Sequence edits in a nanobody modelled against subunit III of a cbb3-type cytochrome c oxidase

The target is cytochrome c oxidase, cbb3-type, subunit III, from Pseudomonadota.

Target sequence: MPIRSTSLFAVLAMCFASFPTLAADPSVDVEEGREIFTKKAEPACTVCHTLADADASGAIGPNLNDLKPSADRVAAAVKSGIGVMPAFADSLTADEIATVSAYVAEVAGKE

Starting nanobody, numbered sequentially along the chain: QVQLQESGGGLVQAGGSLRLSCAASGNTSSTDEMGWYRQAPGKEREFVAAIFKGGYTIYADSVKGRFTISRDNAKNTVYLQMNSLKPEDTAVYYCASLPGRYWGQGTQVTVSS

All structures and binding effects described here are computed, and none has been measured.

Design 1. F52L exchanges an aromatic ring in the nanobody's CDR2 for a smaller, branched side chain. The starting design cannot be placed reliably on the target, so F52 has no assignable contacts. Predicted binding is weaker. The variant also lacks a dependable pose, leaving no contacts to explain the difference, and the starting sequence remains the working design.

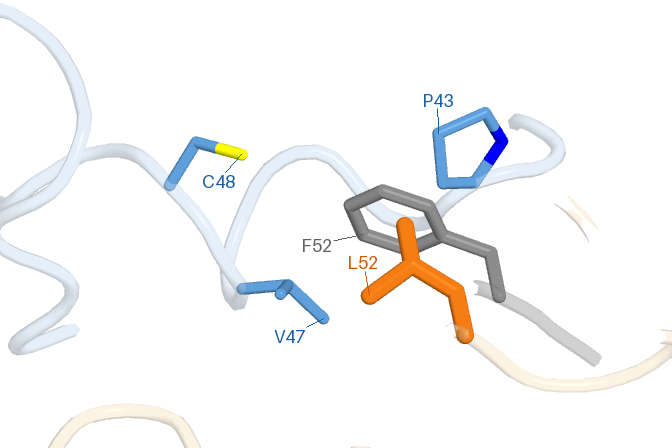
F52L near target P43, V47 and C48, with the old side chain in gray, the new one in orange and target residues in blue. Dashes in these pictures mark polar contacts in a single prediction; the text counts only contacts that most of the models share.

Design 2. S30G removes a small polar side chain from CDR1, again with no known target contacts. Predicted binding is essentially unchanged. The placement on the target is still uncertain, so little can be learned about this position, and S30 is kept.

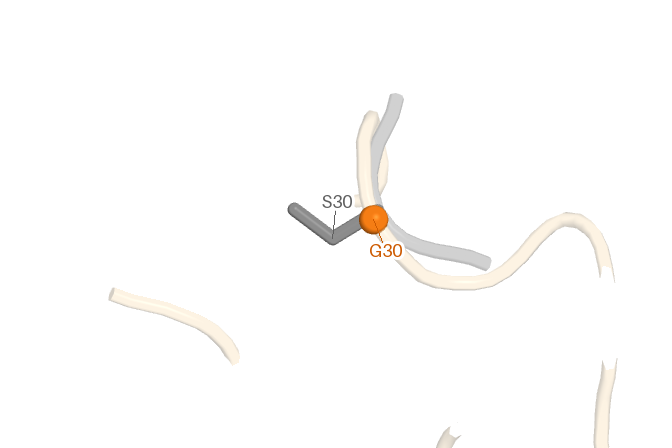
S30G, with no target residue close enough to be drawn.

Design 3. E33N replaces a CDR1 glutamate, whose contacts are likewise undefined, with a shorter, neutral amide. The edit is predicted to strengthen binding. The nanobody now takes a well-defined pose, with N33 against V47 in a helix of the target. A charged carboxylate is costly to bury beside a hydrophobic valine, so the loss of charge, perhaps helped by the shorter reach, may be what lets the surfaces meet. This variant becomes the working design.

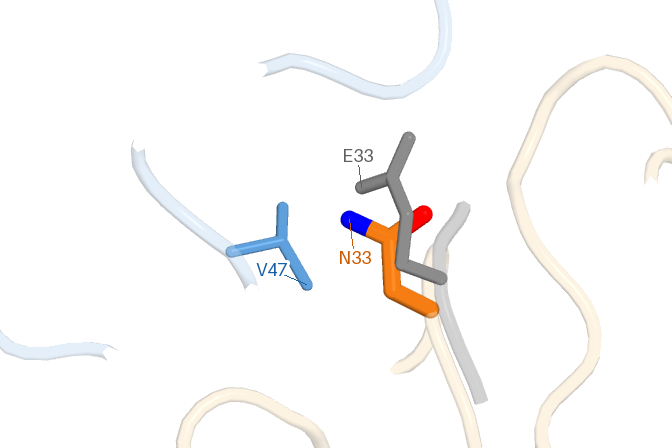
E33N beside target V47.

Design 4. F52N/L98A alters two hydrophobic residues. In the working design, F52 rests on target P43, V47 and C48, while L98 in CDR3 lies against target V47 and I60. Predicted binding is much weaker, and the defined pose is lost. A polar amide and a lone methyl group probably cover this nonpolar patch poorly, although the effect cannot be divided between the two edits. Neither is kept.

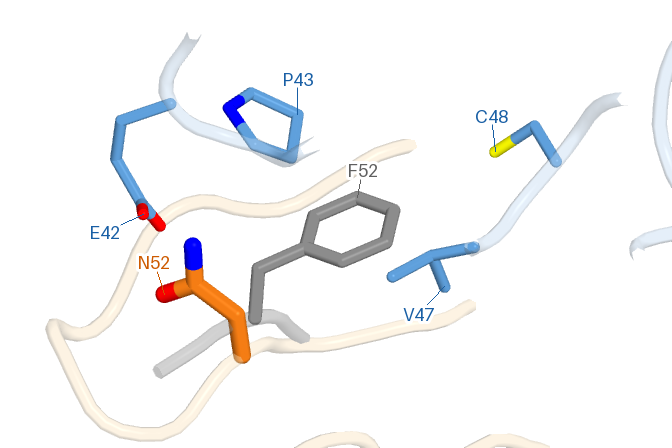
F52N, overlaid on the earlier design's pose, with target E42, P43, V47 and C48.

Design 5. P99K puts a long, positively charged side chain in CDR3, in place of a proline that touches target V47. The variant underperforms by a wide margin in silico and has no reliable placement. Proline offers a compact nonpolar surface and restricts the backbone, and losing either property could unsettle the contact with V47. P99 stays.

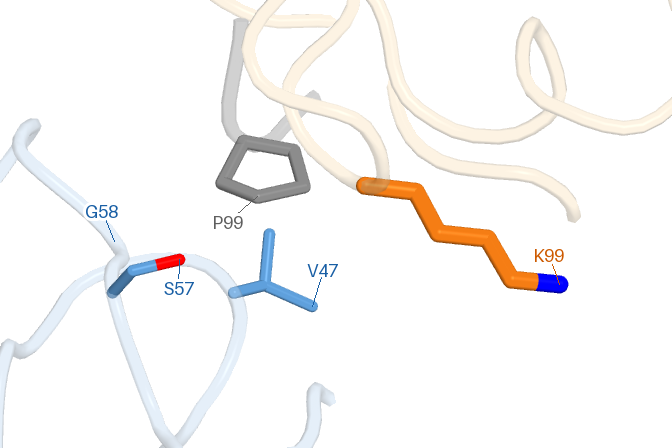
P99K with target V47, S57 and G58.

Design 6. G54N adds an amide side chain in CDR2, where the glycine backbone forms a hydrogen bond with target E42. Predicted binding is improved. N54 now lies against E42 in place of that hydrogen bond, while nanobody Y56 loses its contact with target P43. The added side-chain surface, polar enough to suit a glutamate neighbour, may outweigh these losses. The working design now carries E33N/G54N.

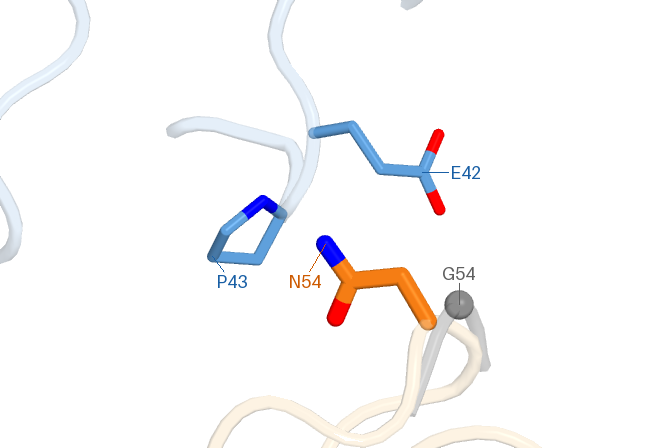
G54N with target E42 and P43.

Design 7. P99K is tested again, this time with N54 present and P99 still resting on target V47. Predicted binding is sharply reduced, and once more no dependable pose emerges. The gain in CDR2 evidently does not offset this change in CDR3, and the edit is discarded.

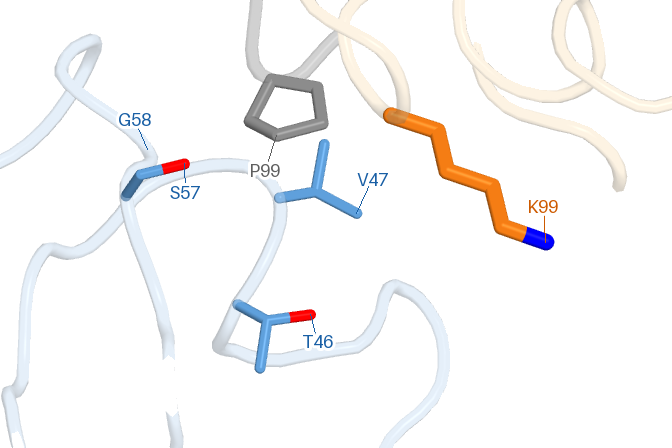
P99K, overlaid on the earlier design's pose, with target T46, V47, S57 and G58.

Design 8. P99A replaces the same proline, next to target V47, with a small, uncharged residue. This is predicted to weaken binding greatly, and the nanobody's position becomes uncertain. Since alanine fares poorly too, lysine's charge and length cannot be the whole explanation for the earlier results. The common factor appears to be loss of the proline ring, which is retained in the working design.

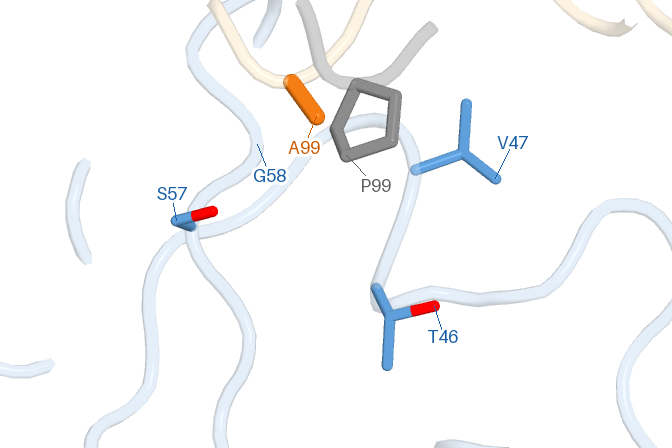
P99A with target T46, V47, S57 and G58.

Design 9. G100P introduces a second consecutive proline into CDR3, replacing a glycine that has no persistent contact with the target. Predicted binding is weaker. P100 makes no lasting contact either, although nanobody I58 gains one with target I60. The contacts do not account for the decline; one possibility is that the loop needs a backbone geometry that glycine allows and proline does not. G100 is kept.

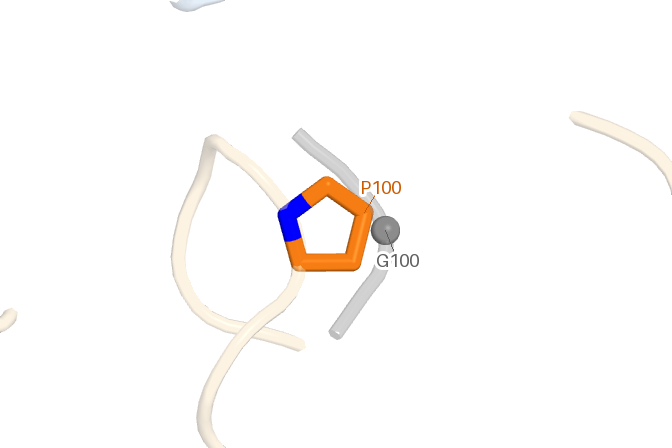
G100P, with no target residue near enough to be shown.

Design 10. F52Y/I58W enlarges two CDR2 residues. F52 covers target P43, V47 and C48, and I58 sits against target V84. The pair strongly underperforms in silico, with no well-defined complex. Tyrosine may force a hydroxyl group into a nonpolar site, or tryptophan may be too bulky beside V84, but the design does not separate these possibilities. Both edits are dropped.

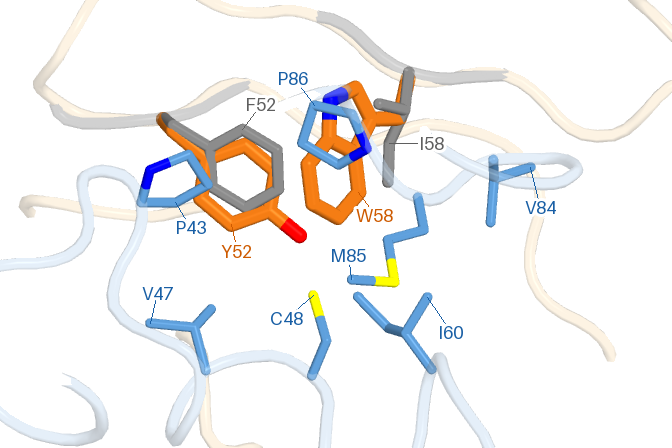
F52Y/I58W, overlaid on the earlier design's pose, with target P43, V47, C48, I60, V84, M85 and P86.

Design 11. P99S places a small hydroxyl-bearing residue at the CDR3 contact with target V47. Predicted binding is far weaker, and the pose is again unresolved. Charged, small nonpolar and small polar replacements have all given the same result. This suggests that proline's particular shape, its backbone constraint or both are needed here, and the working design is unchanged.

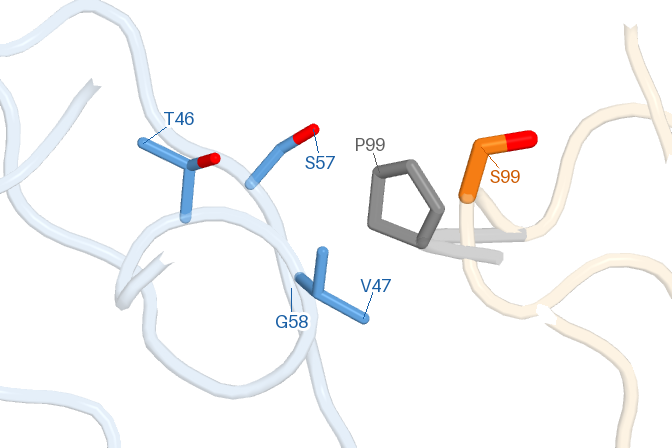
P99S with target T46, V47, S57 and G58.

Design 12. Y56R/Y59F changes two tyrosines in CDR2. Y56 lies on target P86, whereas Y59 only grazes target V84. Together the edits are predicted to strengthen binding. R56 preserves the contact with P86 and adds a hydrogen bond to the backbone of target A87, while F59 remains as marginal as the tyrosine was. The new hydrogen bond is a plausible contributor, but neither edit is tested alone. Both enter the working design, which becomes E33N/G54N/Y56R/Y59F.

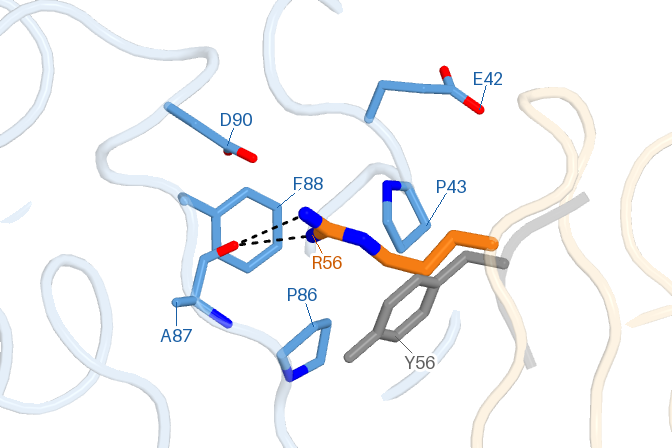
Y56R with target E42, P43, P86, A87, F88 and D90.

Design 13. R56L substitutes a shorter, hydrophobic side chain for the arginine that contacts target P86 and hydrogen-bonds to the A87 backbone. This variant outperforms the working design in silico. L56 gives up the hydrogen bond but touches both P43 and P86 of the target. Bridging two nonpolar proline rings, with no charge to shield from water, seems to be worth more than the polar contact. L56 is carried forward.

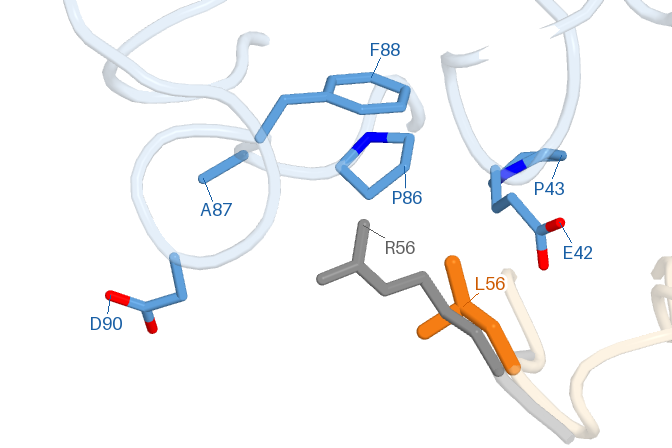
R56L with target E42, P43, P86, A87, F88 and D90.

Design 14. N33F/F52Y edits two residues that share a target partner: N33 touches V47, and F52 spans P43, V47 and C48. Predicted binding is greatly reduced, and the nanobody can no longer be placed with confidence. A phenyl ring at position 33 could crowd V47, and the added hydroxyl at 52 could be poorly accommodated. F52Y also appears in design 10, but always with a second edit, so its own effect remains uncertain. Neither change is adopted.

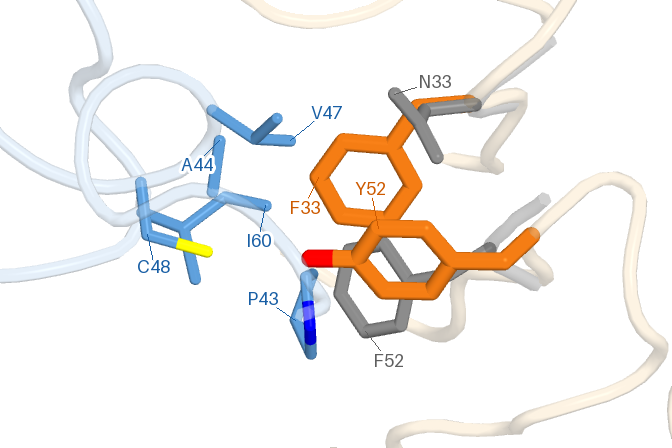
N33F/F52Y, overlaid on the earlier design's pose, with target P43, A44, V47, C48 and I60.

Design 15. N33Y/I58L combines an aromatic residue in CDR1 with a change of branching in CDR2. N33 sits against target V47, and I58 by now only brushes target I60, V84 and P86. The combination is predicted to weaken binding severely and yields no reliable pose. Together with design 14, this hints that position 33 has little room for a ring, though an effect of I58L cannot be excluded. The working design stands.

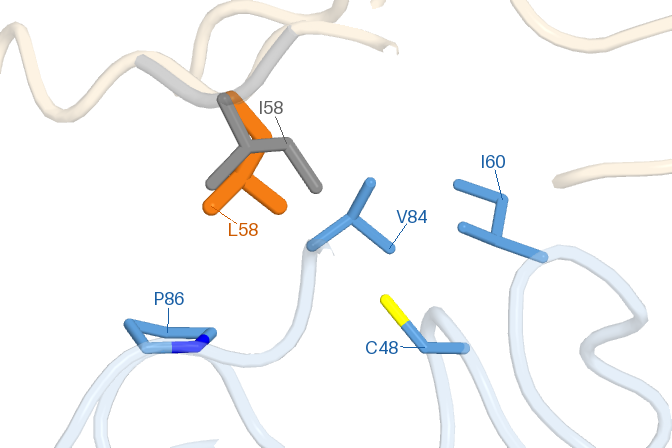
I58L, overlaid on the earlier design's pose, with target C48, I60, V84 and P86.

Design 16. F52L/F59Y places leucine at the contact with target P43, V47 and C48, and restores tyrosine where F59 lightly touches target V84. Predicted binding is much weaker, and the defined pose disappears. F52L alone was also unfavorable in design 1, which makes it the likelier cause, although F59Y may contribute. Leucine is hydrophobic but may lack the broad, flat face needed to cover all three target residues. The edits are not kept.

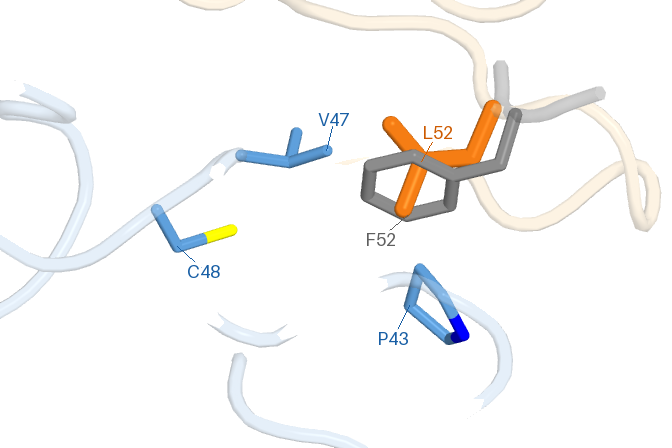
F52L with target P43, V47 and C48.

The best design overall is design 13, which differs from the start by E33N/G54N/Y56L/Y59F. Its predicted binding is far stronger than that of the starting nanobody, and its modelled interface is well defined.

Final sequence: QVQLQESGGGLVQAGGSLRLSCAASGNTSSTDNMGWYRQAPGKEREFVAAIFKNGLTIFADSVKGRFTISRDNAKNTVYLQMNSLKPEDTAVYYCASLPGRYWGQGTQVTVSS

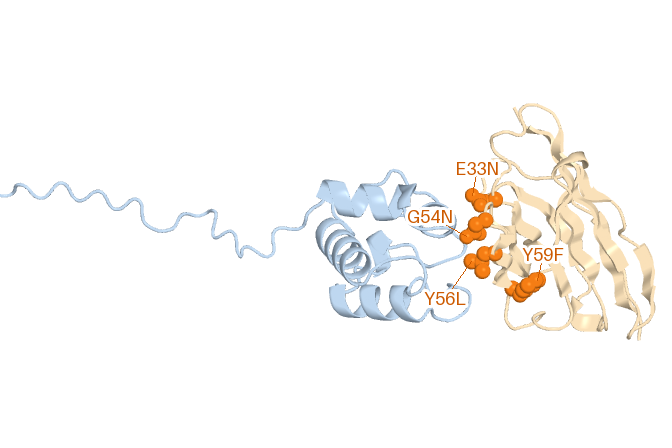
The whole final complex, with the target in pale blue, the nanobody in pale orange and side chains that differ from the start as orange spheres.

The predictions favor a binder that closely covers a largely nonpolar target patch centred on V47 and extending to P43, C48, I60 and P86. Nanobody N33, F52, L98 and P99 all meet V47. F52 also reaches P43 and C48, while L98 and the framework residue F47 lie against target I60. At position 56, leucine is preferred to arginine and links target P43 with P86. The polar edge at target E42 suits asparagine at 54, which in the final model both rests against that residue and hydrogen-bonds to its backbone.

The side chains best supported are a compact, neutral one at 33, phenylalanine at 52, an amide at 54, a medium-sized hydrophobic one at 56 and proline at 99. The models argue against glutamate at 33, leucine at 52, proline at 100 and every replacement tried for P99. Aromatic residues at 33, asparagine or tyrosine at 52, tryptophan or leucine at 58 and alanine at 98 also warrant caution, but their predicted losses come only from paired edits.